Variants of a minibinder against a CoA-binding domain-containing protein

The target was a CoA-binding domain-containing protein from Alphaproteobacteria.

Target sequence: MSVNHDRYDDAYLRRILRETKTIAMVGASANWNRPSYFAMKYLLDRGYRILPVNPAAAGQEIMGQKVYGSLEELPQKVDMVDIFRNSEAAGPITDAAIEHGAKVVWMQLGVRNDAAAERAEKAGLKVVMNRCPKIEHSRLSGTIEWHGIASGVISSKKRAL

Starting binder sequence: PFDSGVSHEDYNRLLEYFKKKFQRMLAEADRKGTTKEEFLRQYADHERQFPEAYEELVRRARQ

Here is the predicted structure of the unmutated complex.
């Protein structure tokens, strides 16, 4: 069954987010003025295990998580590869996610690569493009949370999908 | 449509609007040297506006 990457059913996204436990966040940055900062903070607070991947920051830490230089260096197989790079760069990263054996490739809001998505789907992976997992998780859990990001404080109450 | 009844077209337009707004905030912050505290206040306003706009779409879909 072909997925329409311009409109995702809630069931499709909910299943992906519910079944994901570990996420490799490619292009993660410690810089608070980057989109990955807010997504990483949200997802950690929701109980996801995050393995940041950034060759330029390998060996450093982001939010207490060791940064790896590549998907090949990860100490474990991840369920999702979450891509915070431009659409052209998402191509090789998707190919690396396929080789790694991930179940899902998630391209961030503003990131789309239809050819890479086709390759991943033919290899049996699920793909989401041009979406933020933070935004979709909060929407699917019934309320988009705000205060935790703005104040650096995240609600201690976690909502089920 | 979503489970809430919101159309995909309306949601996609909302996402595009806030994506562009956020991109402008990031570019301006880099250009002006905005402090972390000031940026987080601007981000809080941006993040509040998005769920308010989405809830308006939900209300319209229920009519």

All structures and binding effects described here were computed, and none should be taken as an experimental measurement.

The p.Glu47Ile variant of the binder was predicted to lose affinity relative to the starting design. Glu47, in the binder's second helix, had formed a salt bridge with target Lys134 and rested against target Trp146. Isoleucine kept no steady contact, and the binder adopted a different pose. A hydrocarbon side chain cannot pair with a lysine's charge, so the lost salt bridge was the likely cause. The starting design remained the reference.

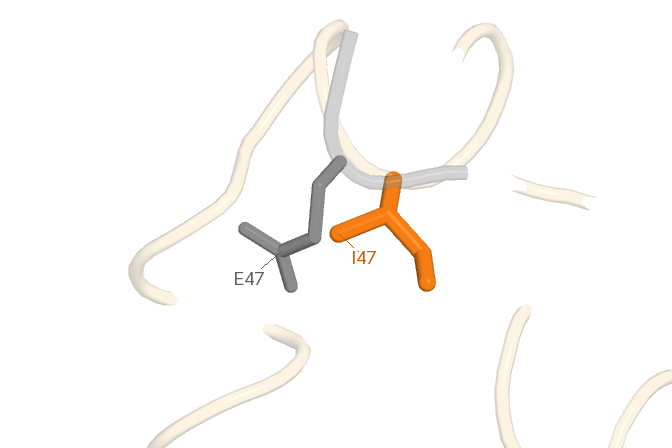
Close-up of p.Glu47Ile with the old binder laid onto the new pose, the old side chain gray and the new one orange; target residues, blue in close-ups, are too distant to appear here. Each close-up shows one of several predicted models, with close polar atoms joined by dashes; the discussion ignores those that don't recur across predictions.

With p.Leu26Ser in place, modelled binding was far stronger than for the reference. Leu26, in the binder's first helix, had simply leaned on Asn33 in a target loop. Serine hydrogen-bonded to the backbone and side chain of Asn33 and to target Arg34. The pose shifted, bringing binder Phe22 against both residues and letting binder Lys36 hydrogen-bond to target Tyr37. Binder Asp3 lost its backbone hydrogen bond to target Asp10, and binder Glu47 left target Trp146. A small hydroxyl side chain probably suited this polar loop better than a bulky hydrophobe, and let the helix settle closer. This variant became the reference.

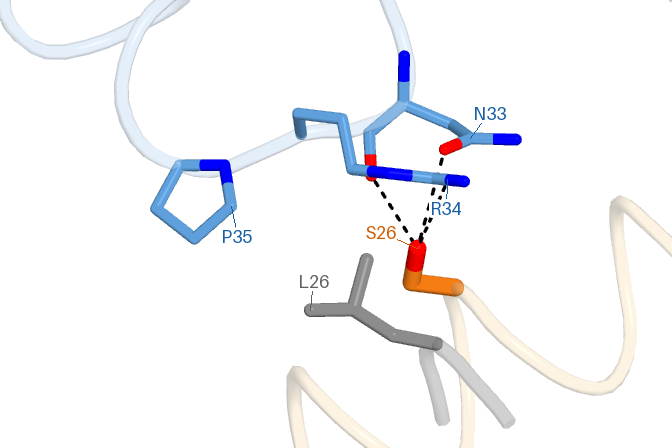
The p.Leu26Ser swap with target Asn33, Arg34 and Pro35.

The binder was changed by p.Leu15Glu, and predicted binding was impaired. Leu15, in the first helix, had nestled against target Leu109, Arg131 and Ile135. Glutamate exchanged that packing for a salt bridge with Arg131, while placing its charge near the like charge of target Glu136. Binder Asp3 regained its backbone bond to target Asp10. The lost nonpolar contact and the repulsion apparently outweighed these gains, and leucine was kept.

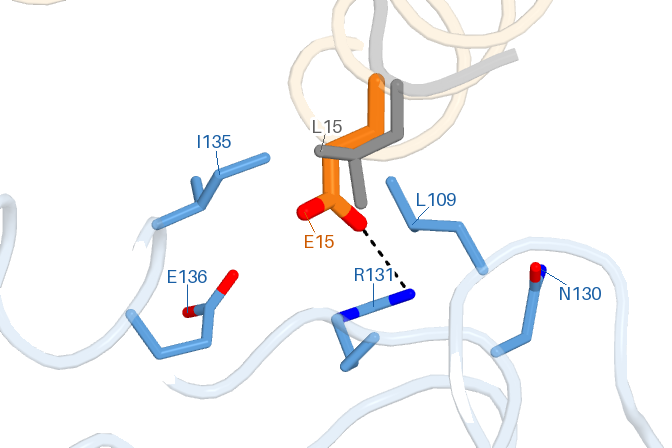
The p.Leu15Glu swap among target Leu109, Arg131, Ile135 and Glu136.

The p.Asn12Asp variant kept roughly the reference's computed affinity. Asn12, in the binder's first helix, had hydrogen-bonded to target Arg131 and the backbone of target Asp6. Aspartate, which lacks the amide's donor group, dropped the backbone bond but formed a salt bridge with Arg131. The trade seemed even, and the swap was not carried forward.

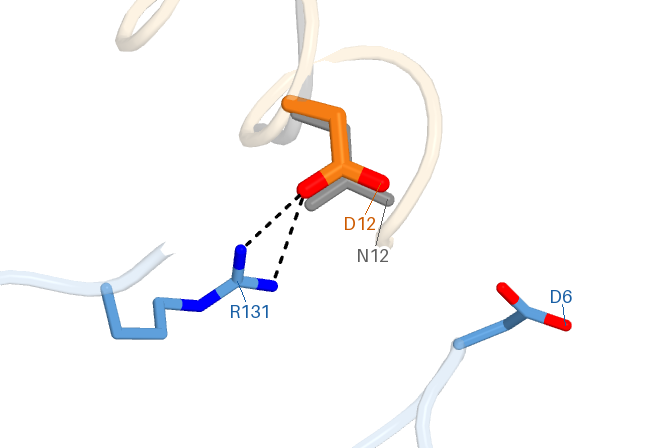
The p.Asn12Asp swap beside target Asp6 and Arg131.

With p.Glu52Leu in place, predicted binding was about the same as for the reference. Glu52, in the binder's second helix, had only grazed target Ala150, and leucine found no lasting partner. Added hydrophobicity presumably offered little without a surface to cover. The reference stood.

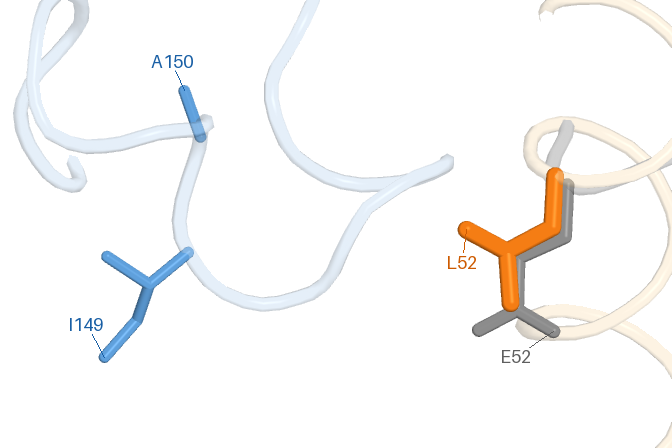
The p.Glu52Leu swap near target Ile149 and Ala150.

Changing the binder by p.Lys19Gln had no net effect on modelled binding. Lys19, in the first helix, had lain against target Leu109. Glutamine preserved that contact and added a hydrogen bond to the Leu109 backbone, while the backbone bond from binder Asp3 to target Asp10 returned. The new bonds may have done little more than replace bonds to water. Lysine was retained.

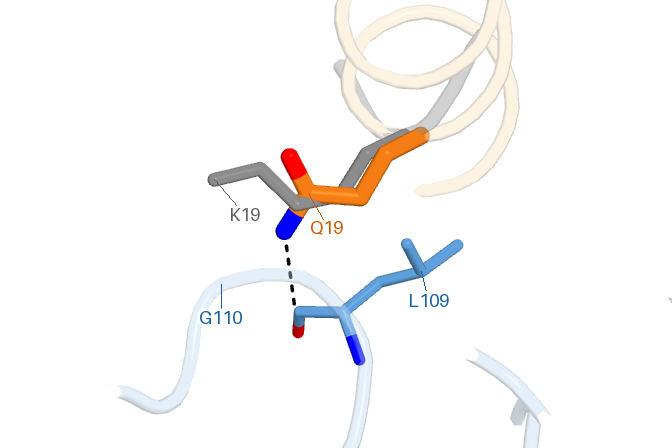
The p.Lys19Gln swap with target Leu109 and Gly110.

The p.Leu15His variant suffered a large loss of predicted affinity. Like the leucine it replaced in the first helix, histidine touched target Leu109, Arg131 and Ile135, and it also hydrogen-bonded to target Glu136. The contacts alone therefore did not explain the loss. Taken with the glutamate result, it suggested that this site preferred an aliphatic side chain and penalized the burial of polar groups. Leu15 stayed.

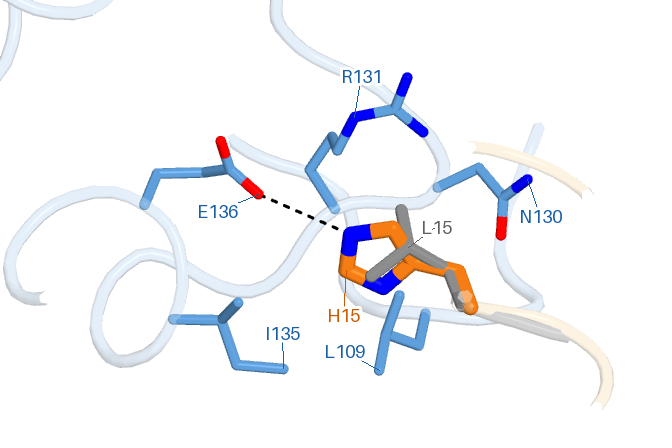
The p.Leu15His swap among target Leu109, Arg131, Ile135 and Glu136.

With p.Tyr11Asp in place, computed binding was far weaker than for the reference. Tyr11, in the binder's first helix, had spread across target Arg131, Glu136 and Arg139 and hydrogen-bonded to Glu136. Aspartate held none of these contacts. The pose shifted, with binder Lys19 reaching target Gly110 and binder Asp3 moving away from the like charge of target Asp10. Although arginines were nearby, aspartate was probably too short to pair with them, and it could not replace the ring's broad surface. The swap was discarded.

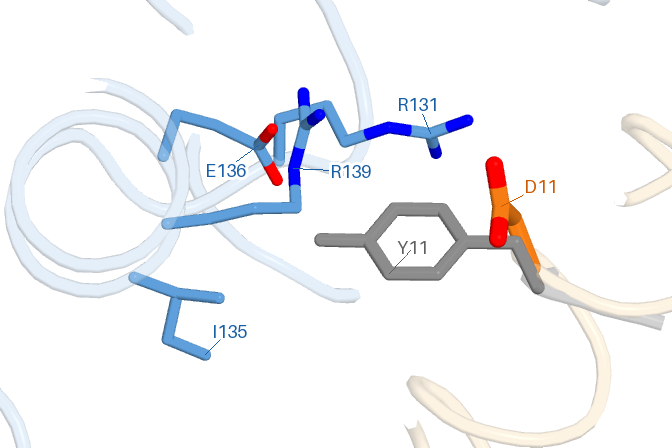
The p.Tyr11Asp swap facing target Arg131, Ile135, Glu136 and Arg139.

The binder was changed by p.Phe39Ser, and a severe impairment of binding was predicted. Phe39, in the second helix, had fitted against target Trp32, Asn33 and Phe38. Serine still touched Trp32 and hydrogen-bonded to its backbone and to Asn33, but no longer reached Phe38. Elsewhere, binder Thr34 gained a backbone hydrogen bond to Trp32, while binder Tyr11 and Phe22 lost contact with target Arg131 and Asn33, respectively. Hydrogen bonds seemed a poor substitute for a ring filling this aromatic patch, and Phe39 was kept.

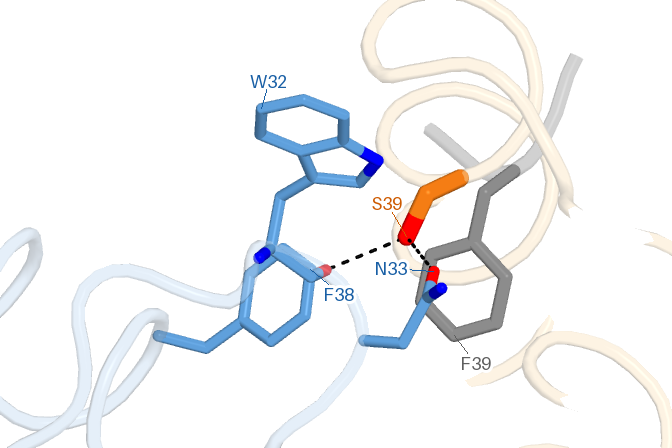
The p.Phe39Ser swap with target Trp32, Asn33 and Phe38.

The p.Phe2Glu variant was predicted to keep about the same affinity. Phe2, in the binder's N-terminal loop, had rested on target Arg139. Glutamate lay against target Asp10 instead, despite their like charges. Such an exchange would ordinarily look unfavorable, but an exposed chain end may have been flexible enough to absorb it. The reference was unchanged.

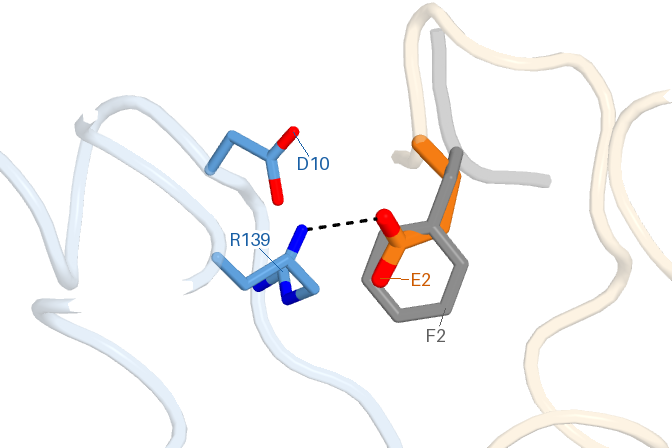
The p.Phe2Glu swap near target Asp10 and Arg139.

With p.Asn12His in place, modelled binding roughly matched the reference. Histidine reproduced the hydrogen bonds of this first-helix asparagine to target Arg131 and the target Asp6 backbone, and also leaned on Asp6. Binder Asp3 recovered its backbone bond to target Asp10. The position appeared to accept various polar side chains able to engage Arg131. Asn12 stayed.

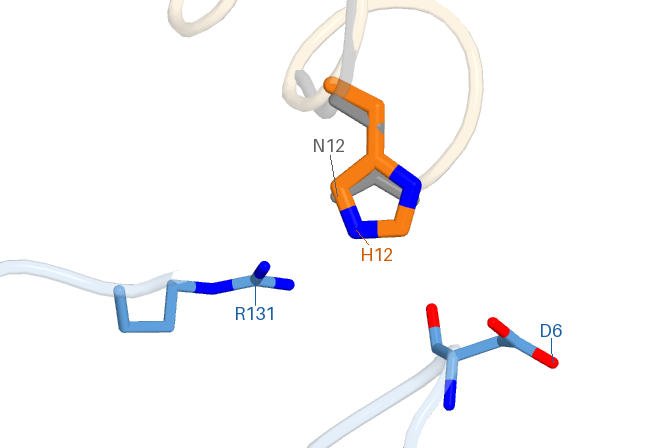
The p.Asn12His swap beside target Asp6 and Arg131.

Changing the binder by p.Glu55Asp brought no net change in predicted binding. Glu55, in the second helix, had just brushed target His147, and aspartate made similarly faint contact with target Trp146. Shortening so peripheral a side chain while keeping its charge probably altered little, and the swap was not adopted.

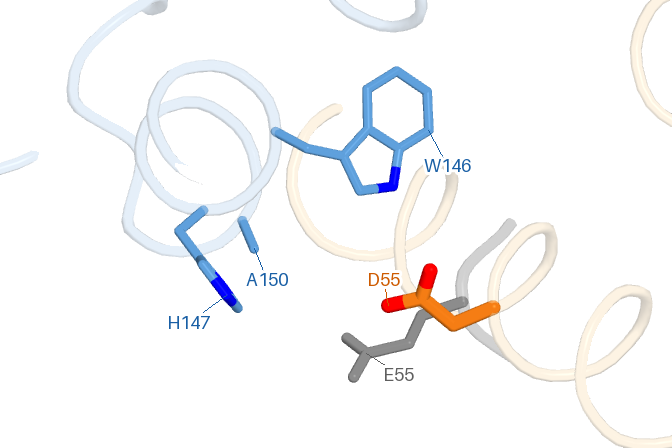
The p.Glu55Asp swap near target Trp146, His147 and Ala150.

The p.Thr34Tyr variant held its computed affinity at about the reference level. Thr34 sat in the loop between the binder's helices, in marginal contact with target Trp32, and tyrosine did no more. The added ring apparently was not placed to stack against the tryptophan. Threonine was retained.

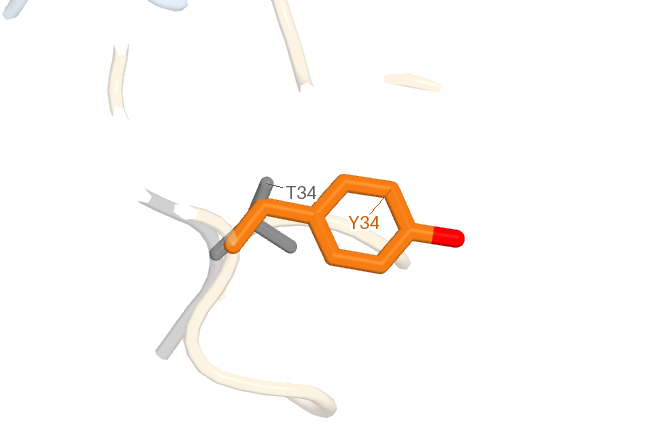
The p.Thr34Tyr swap, with no target residue near enough to be drawn.

With p.Glu52Arg in place, binding was expected to be about as strong as for the reference. The glancing contact between this second-helix glutamate and target Ala150 gave way to no steady contact. Acidic, hydrophobic and basic side chains had now fared alike, suggesting that the position contributed little to the interface. Glu52 stayed.

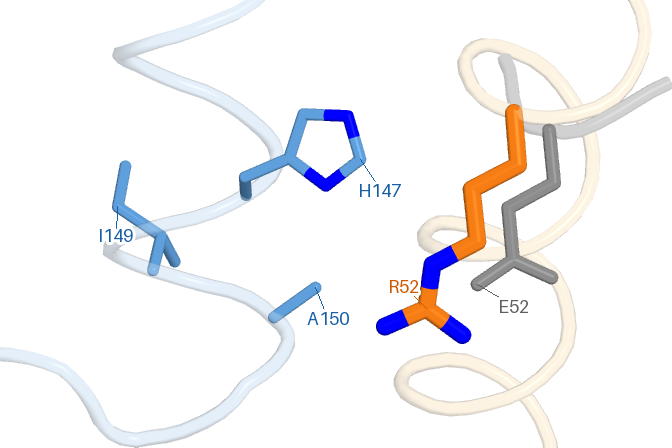
The p.Glu52Arg swap near target His147, Ile149 and Ala150.

The binder was changed by p.Pro51Asn, and predicted binding was enhanced. Pro51, in the second helix, had touched target Trp146, whereas asparagine had no steady partner. Binder Asp3 regained its backbone bond to target Asp10, but that had also happened in variants that did not improve, so the contacts left the gain unexplained. Proline lacks the backbone amide hydrogen used in helical bonding, and replacing it may have steadied the helix. This variant became the reference.

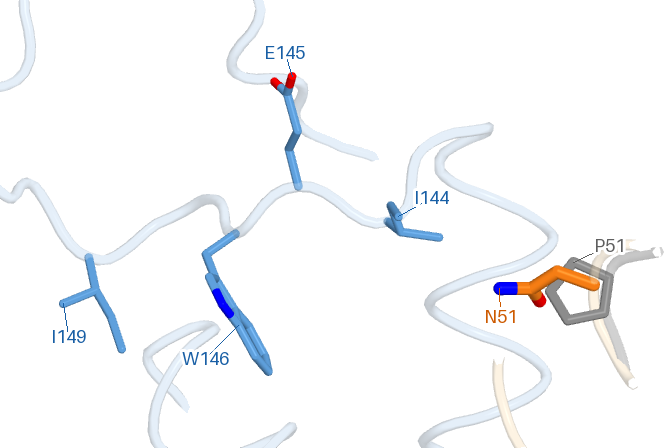
The p.Pro51Asn swap with target Ile144, Glu145, Trp146 and Ile149.

The p.Glu47Asp variant kept approximately the modelled affinity of the new reference. Though shorter than glutamate, aspartate preserved the salt bridge from the second helix to target Lys134. Set beside the isoleucine result, this suggested that charge mattered more here than exact length. The swap was not carried forward.

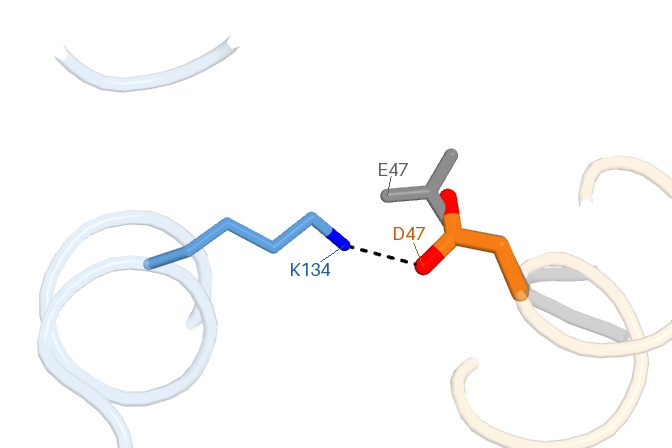
The p.Glu47Asp swap beside target Lys134.

The best design overall was p.Leu26Ser/p.Pro51Asn, which was predicted to bind far more strongly than the starting design, with a confidently modelled interface.

Final binder sequence: PFDSGVSHEDYNRLLEYFKKKFQRMSAEADRKGTTKEEFLRQYADHERQFNEAYEELVRRARQ

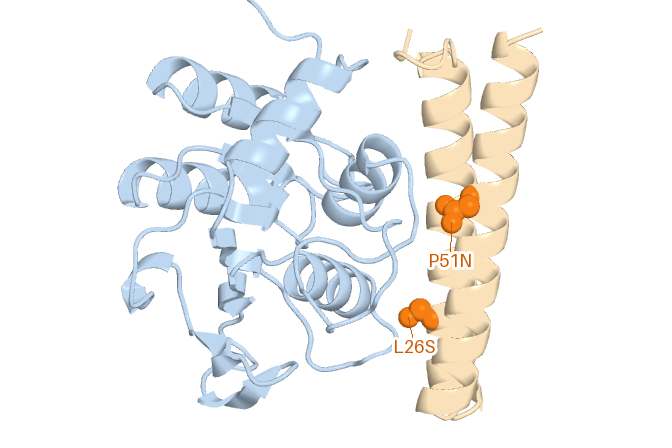
The whole final complex, with the target pale blue, the binder pale orange and the side chains changed by p.Leu26Ser/p.Pro51Asn as orange spheres.

The predictions favored a binder that met each part of this target with matching chemistry. On the first helix, that meant a large aromatic residue, Tyr11, across target Arg131, Glu136 and Arg139; an aliphatic Leu15 against target Leu109 and Ile135; and a small, hydrogen-bonding Ser26 at target Asn33 and Arg34. On the second helix, it meant an aromatic Phe39 against target Trp32 and Phe38, an acidic residue at 47 for target Lys134, and asparagine over proline at 51, possibly for the sake of the helix itself. Binder positions 2, 12, 19, 34, 52 and 55 tolerated the swaps tried without benefiting from them. The predictions argued against hydrophobic residues like leucine at 26 or isoleucine at 47, and against polar replacements at 11, 15 or 39, even where these brought a new hydrogen bond or salt bridge.